Student: The target is an Rrf2 family protein from the Terrabacteria group: MKYSTKLSDALHILAFLSMGAGQRITSAKIAESVKTNPAYIRQLMAALKSAGIITSSQGQANAELTRQPGEITVLDVYRAIEGNKPLLHWDIDTNPECGVGIYVQLSIADFYQEIQRAAEQKMQTITLQDIIDRYGKKLDELEQKSK

The starting nanobody is: EVQLVESGGGLVQAGGSLRLFCAASGFPFNLYIYAWLRQAPGKRREWVADIGWFGYATYADSVKDRFTISRDNAKNTVSLQMNSLKPEDTAIYFCARARKLPPPREALVDDPDTYWGQGTQVTVSS

Here is the predicted structure of the unmutated complex.
Amino acid sequence: MKYSTKLSDALHILAFLSMGAGQRITSAKIAESVKTNPAYIRQLMAALKSAGIITSSQGQANAELTRQPGEITVLDVYRAIEGNKPLLHWDIDTNPECGVGIYVQLSIADFYQEIQRAAEQKMQTITLQDIIDRYGKKLDELEQKSK
Amino acid sequence: EVQLVESGGGLVQAGGSLRLFCAASGFPFNLYIYAWLRQAPGKRREWVADIGWFGYATYADSVKDRFTISRDNAKNTVSLQMNSLKPEDTAIYFCARARKLPPPREALVDDPDTYWGQGTQVTVSS
Repeated sequence: MKYSTKLSDALHILAFLSMGAGQRITSAKIAESVKTNPAYIRQLMAALKSAGIITSSQGQANAELTRQPGEITVLDVYRAIEGNKPLLHWDIDTNPECGVGIYVQLSIADFYQEIQRAAEQKMQTITLQDIIDRYGKKLDELEQKSK
Repeated sequence: EVQLVESGGGLVQAGGSLRLFCAASGFPFNLYIYAWLRQAPGKRREWVADIGWFGYATYADSVKDRFTISRDNAKNTVSLQMNSLKPEDTAIYFCARARKLPPPREALVDDPDTYWGQGTQVTVSS
């Protein structure tokens, strides 16, 4: 199973909304940038709106951030688009009559929960502003390359 | 080197049309946003129009429905079609490259990341 790209795609949407303030950025145009279909982008935007991260202007199809990029964490976005889904899944369909198999899966689940907690702790420390700032630094590197 | 070179300015009668061009070189054209600003004698630079990465344009109220900004990523050019010109449109017109569009748009003037062309004179006689 390949890992989900929903978090990356949602952060992509939010970066465009932040840096292109006042522009009408449609789901079709974002889908071109992400190389995906517009219906998928609309799903992500609906989840972001439901979580209160973005809002729509009535009658103009414009989305805006509800708060400063420094107040939006990667964890906020992750929970908006994945809900309570963990990054990793354990097998819950093993033979319930095998006591060793049950306790092996419980042991695996404990380590998956440790990984999940560490990932969420890190996501809490990274903001949309951090991502935008790093984008600016990458542009600085590119512009200095021709010197 | 980074360059923005404006052209297409000149003298035109009121009600006439001009098309300005901005030729860009020395950087990846499609990574940036572009704007036109203008400076009338004795006045501050004012925002006229901008165009984003995806070609969506916004305009100052004073030029809305008369001016059209466009970008051509294949030719590395930005253009400004100016119709129904008025004497108050007389100014030096500057092409600008930006990383983002601030609110308000006038903040582009003070943004150290904004790169400016030399400007082209547009004179509208009555």

Tutor: Every structure and outcome here is a computed prediction, with no laboratory measurement behind it.

Student: Numbering sequentially along each chain, what happens with serine in place of the nanobody's Asn30, asparagine in place of Thr58 and alanine in place of Lys100?

Tutor: The variant is predicted to be neutral, so the start remains the working design. Asn58 gains a hydrogen bond to the backbone of target Gly22, but the binder's Tyr56 loses its backbone bond to target Gln23, perhaps an even trade. Ala100 still rests against target Met19, and position 30 has no steady contact.

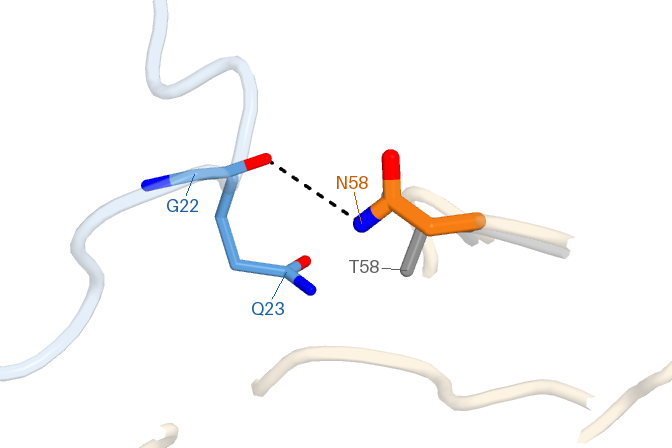
Asparagine (orange) in place of Thr58 (gray), with target Gly22 and Gln23 (blue). These views use one predicted model apiece and draw its polar contacts as dashes; the text follows the consensus of the predictions, so the two can differ.

Student: What about tryptophan in place of Phe54, with asparagine in place of Thr58?

Tutor: This outperforms the start in silico and becomes the working design. Trp54 keeps phenylalanine's contacts with target Phe16, Ile25 and Lys29, though not Ser33, and Asn58 again bonds to target Gly22. The larger ring may cover this mostly nonpolar patch better, but the pair alone cannot establish that.

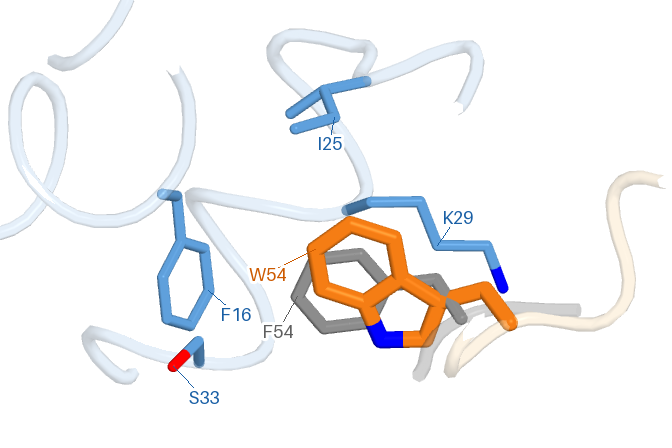
Tryptophan in place of Phe54, with target Phe16, Ile25, Lys29 and Ser33.

Student: And asparagine in place of Asp110?

Tutor: It is expected to make little difference and is not kept. Neither side chain has a lasting contact with the target.

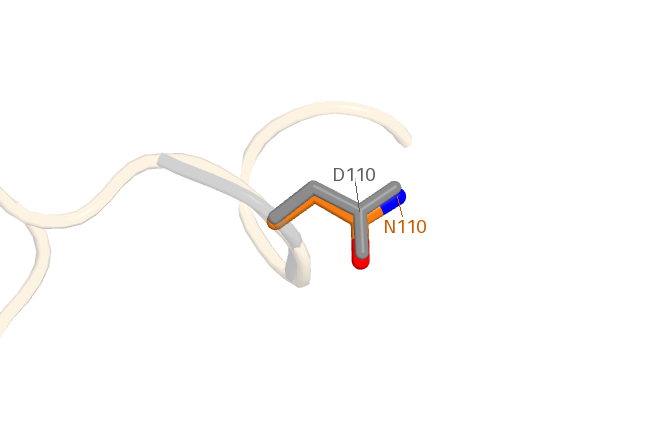
Asparagine in place of Asp110, with no target residue nearby.

Student: Phenylalanine in place of Trp54, plus valine in place of Lys100?

Tutor: Together they are expected to hurt. Val100 settles against target Met19, which lysine only grazes, while Phe54 meets the same three target residues as tryptophan. The smaller ring may bury less surface, though the contacts do not settle the cause.

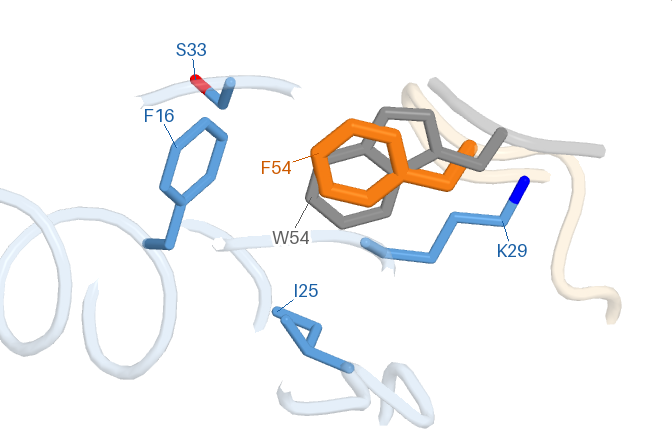
Phenylalanine in place of Trp54, with target Phe16, Ile25, Lys29 and Ser33.

Student: How do isoleucine in place of Tyr56 and serine in place of Leu101 fare?

Tutor: They underperform in silico. Ser101 hydrogen-bonds to target Gln23 and the Met19 backbone, where leucine makes only glancing contact. However, Ile56 hardly reaches target Gln23 and Arg24, against which tyrosine packs. Losing that broad ring may outweigh the new bonds.

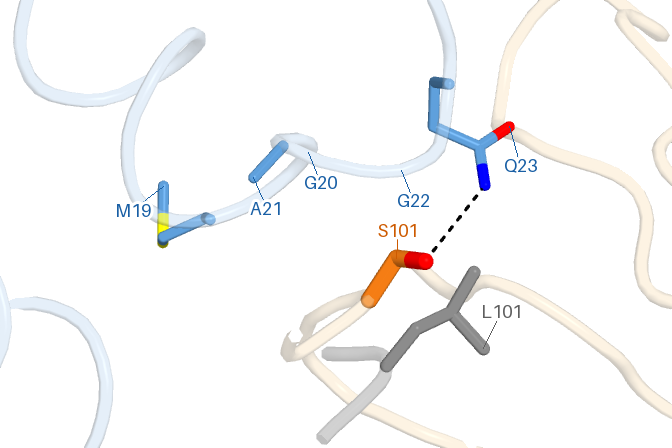
Serine in place of Leu101, with target Met19 through Gln23.

Student: Leucine in place of Tyr32, tryptophan in place of Tyr56 and tryptophan in place of Arg99?

Tutor: The combination is predicted to be deleterious. Trp99 spreads over target Met19, Ile132, Tyr135, Gly136 and Leu139, but gives up arginine's salt bridges to Asp140 and Glu143. Leu32 also loses tyrosine's hydrogen bond to target Glu143, while Trp56 keeps the same partners. Extra nonpolar contact seems a poor exchange for pairing with those acids.

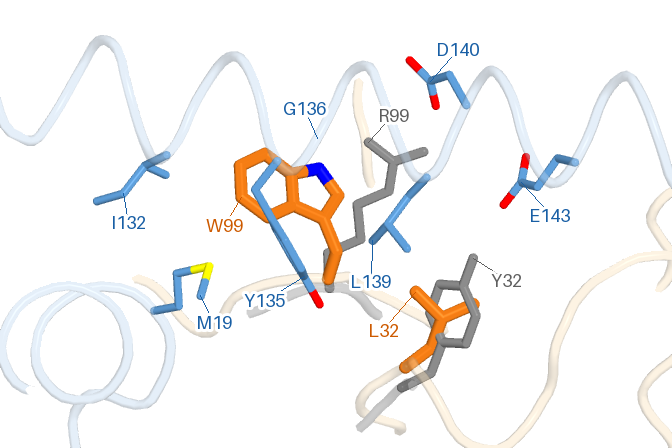
Tryptophan in place of Arg99 and leucine in place of Tyr32, with target Met19, Leu139, Asp140 and Glu143.

Student: What of histidine in place of Ile33, valine in place of Ala98 and valine in place of Lys100?

Tutor: These are predicted to be beneficial, and all three enter the working design. Where Ile33 leans on target Gln23, His33 hydrogen-bonds to the backbone of target Met19. Val100 packs against that methionine, and position 98 has no steady contact. The binder's Tyr56 also regains its backbone bond to target Gln23. Engaging Met19 through both polar and nonpolar contacts may explain the gain, but no replacement is isolated.

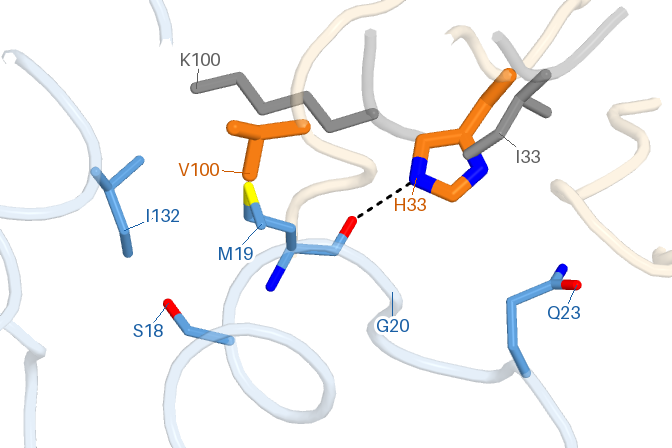
Valine in place of Lys100 and histidine in place of Ile33, with target Met19, Gly20 and Gln23.

Student: Arginine in place of Gly26, phenylalanine in place of Asn58 and leucine in place of Arg97?

Tutor: This variant underperforms severely in silico, with no reliable placement on the target, so its contacts are unknown. Phenylalanine cannot supply Asn58's hydrogen bond to target Gly22, nor leucine Arg97's salt bridge to target Glu143. Either loss could matter, while Gly26 has no steady contact to lose.

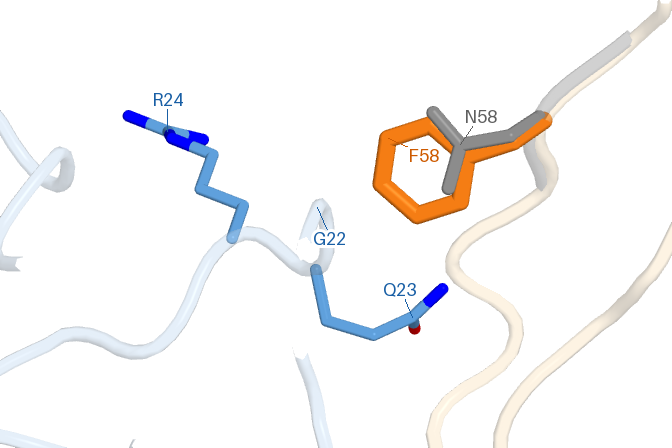
Phenylalanine in place of Asn58, overlaid on the working design's pose, with target Gly22, Gln23 and Arg24.

Student: And lysine in place of Phe27, with glutamine in place of Gly52?

Tutor: They are expected to hurt greatly, and the complex becomes uncertain. In the working design, Phe27 lies against target Glu143 and Gly52's backbone bonds to target Gln23. A side chain at 52 may crowd that close approach.

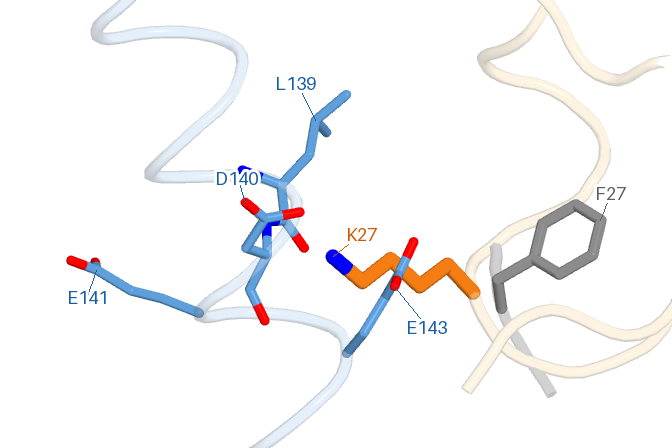
Lysine in place of Phe27, overlaid on the working design's pose, with target Leu139, Asp140 and Glu143.

Student: How about valine in place of Leu31 and aspartate in place of Tyr56?

Tutor: The pair is predicted to be deleterious. Val31 gains a backbone hydrogen bond to target Tyr135, which leucine only brushes. Asp56 touches target Arg24 and bonds to its backbone, but loses tyrosine's packing and backbone bond with Gln23. Again, new hydrogen bonds may not repay the loss of the ring.

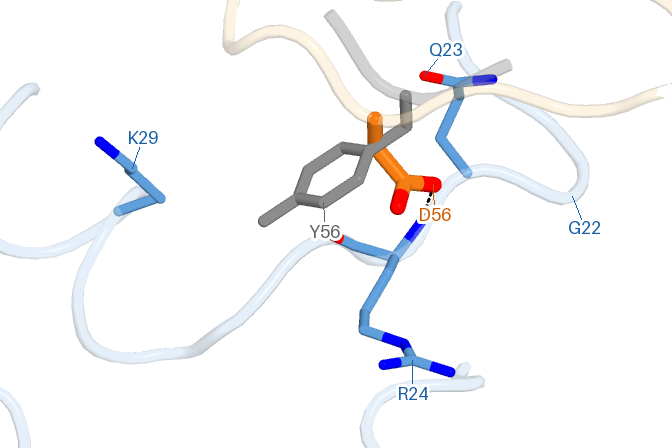
Aspartate in place of Tyr56, with target Gly22, Gln23, Arg24 and Lys29.

Student: Lysine in place of Tyr32, leucine in place of Gly52 and tyrosine in place of Asn58?

Tutor: In silico, this underperforms by a wide margin and yields no trustworthy arrangement. The original residues hydrogen-bond to target Glu143, Gln23 and Gly22, respectively. Added bulk at 52 and 58 may keep the target's loop at a distance.

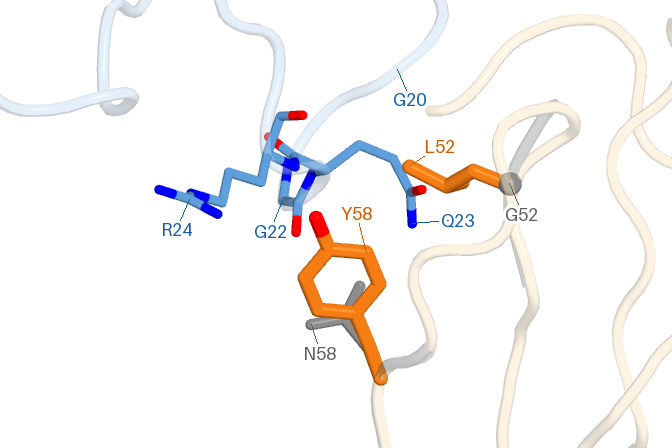
Tyrosine in place of Asn58 and leucine in place of Gly52, overlaid on the working design's pose, with target Gly22 and Gln23.

Student: What follows from histidine in place of Pro28, lysine in place of Leu31 and tryptophan in place of Tyr56?

Tutor: They are predicted to be strongly deleterious, leaving the binder's position unresolved. Pro28 ordinarily rests on target Leu142, and Leu31 skims target Tyr135, Leu139 and Leu142, so polar replacements may suit that nonpolar surface poorly. Trp56 could also disturb tyrosine's fit against target Gln23 and Arg24.

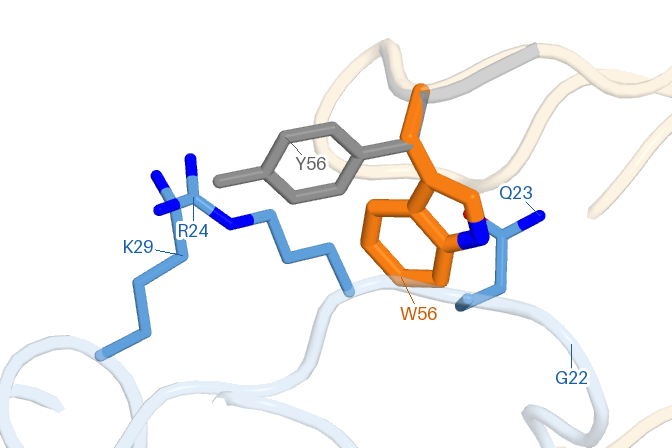
Tryptophan in place of Tyr56, overlaid on the working design's pose, with target Gln23 and Arg24.

Student: And phenylalanine in place of Trp54, alone?

Tutor: That is expected to hurt. Phe54 retains target Phe16 and Lys29 but loses Ile25. This isolates the preference for tryptophan, probably because its larger ring system spans the patch more fully.

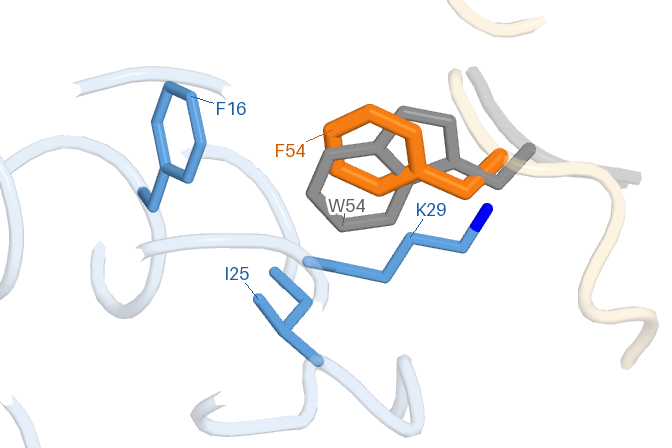
Phenylalanine in place of Trp54, with target Phe16, Ile25 and Lys29.

Student: Histidine in place of Tyr32, with aspartate in place of Trp54?

Tutor: The variant underperforms badly in silico, without a dependable model of the complex. Aspartate would put a small charged group where tryptophan covers target Phe16 and Ile25, a cost that nearby Lys29 may not offset. Histidine may be too short to reproduce Tyr32's contacts with target Leu139 and Glu143.

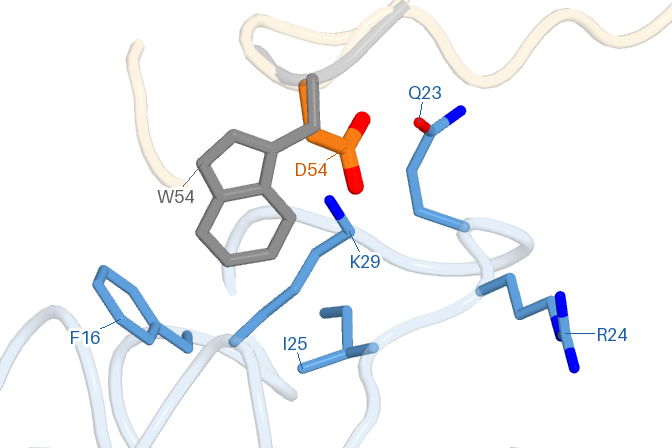
Aspartate in place of Trp54, overlaid on the working design's pose, with target Phe16, Ile25 and Lys29.

Student: What about asparagine in place of Phe27 and glutamine in place of Tyr32?

Tutor: These are expected to hurt substantially, and no convincing placement emerges. Both original rings contact target Glu143, and Tyr32 also lies on target Leu139. Smaller amides may lose that packing or unsettle the binder's CDR1 loop.

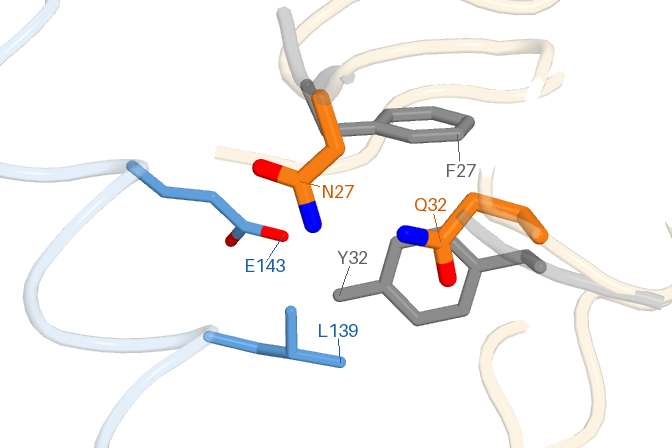
Glutamine in place of Tyr32 and asparagine in place of Phe27, overlaid on the working design's pose, with target Leu139 and Glu143.

Student: Asparagine in place of Pro104?

Tutor: It is expected to help and joins the working design. Neither residue steadily touches the target, so contacts do not explain the gain. Removing proline's backbone constraint might let the binder's CDR3 loop settle differently.

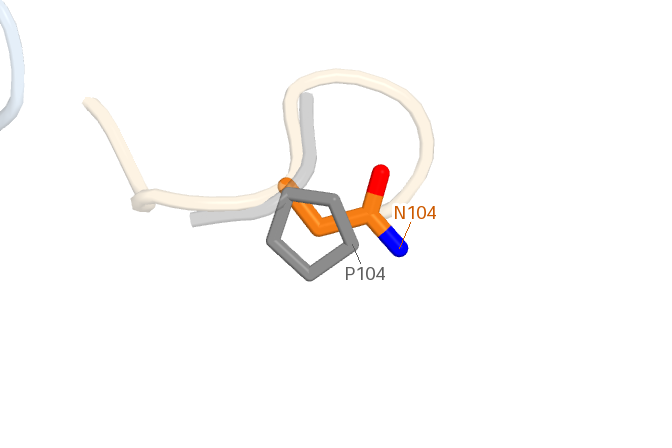
Asparagine in place of Pro104, with no target residue nearby.

Student: Aspartate in place of Tyr32, asparagine in place of Ile51 and tyrosine in place of Pro102?

Tutor: This set is predicted to be highly deleterious, with no reliable bound arrangement. Aspartate removes Tyr32's ring from target Leu139 and may repel Glu143. Ile51 and Pro102 only graze target Gln23 and Ala21, respectively, though replacing them could disturb the nanobody's own structure.

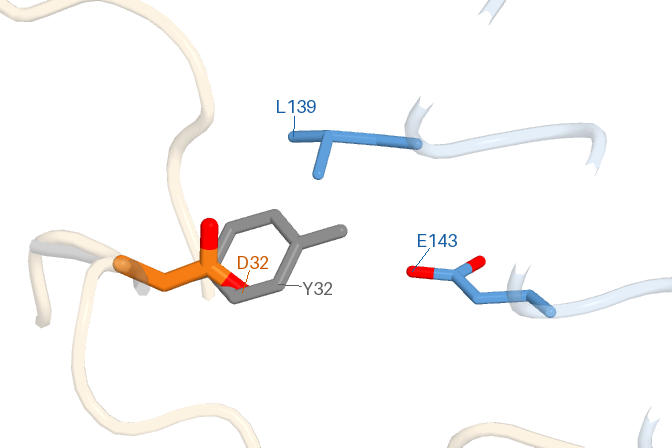
Aspartate in place of Tyr32, overlaid on the working design's pose, with target Leu139 and Glu143.

Student: Which design is best overall?

Tutor: The one carrying His33, Trp54, Asn58, Val98, Val100 and Asn104. It far outperforms the start in silico, with moderate confidence in its predicted interface: EVQLVESGGGLVQAGGSLRLFCAASGFPFNLYHYAWLRQAPGKRREWVADIGWWGYANYADSVKDRFTISRDNAKNTVSLQMNSLKPEDTAIYFCARVRVLPPNREALVDDPDTYWGQGTQVTVSS

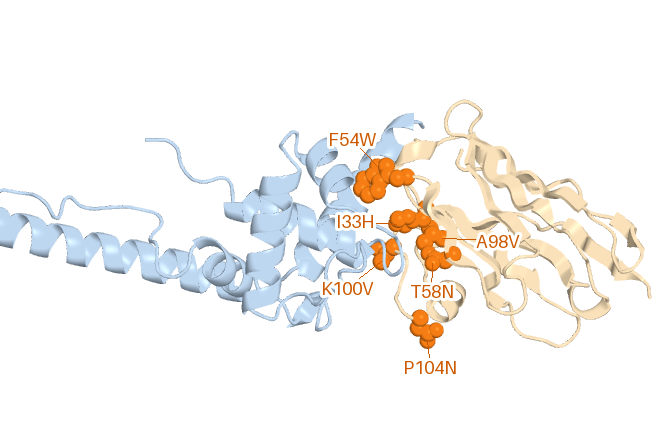
The final complex, with the target pale blue, the binder pale orange and side chains that differ from the start as orange spheres.

Student: What does this target want from a binder?

Tutor: The predictions favor a large aromatic at binder position 54, with tryptophan covering target Phe16, Ile25 and Lys29. Along target Met19 to Arg24, they favor hydrogen bonds from the binder's His33 and Asn58 and the backbones of Gly52 and Leu101, with packing from Trp53, Tyr56 and Val100. At the target helix bearing Leu139, Asp140 and Glu143, they favor the binder's aromatic Phe27 and Tyr32 beside positively charged Arg97 and Arg99. Away from direct contact, asparagine is preferred to proline at 104.

They disfavor shrinking the rings at binder positions 32, 54 and 56, adding bulk at 52 and 58, and trading salt bridges for nonpolar contact. Only the preferences at 54 and 104 rest on single replacements; the others are inferred from combinations and modelled contacts.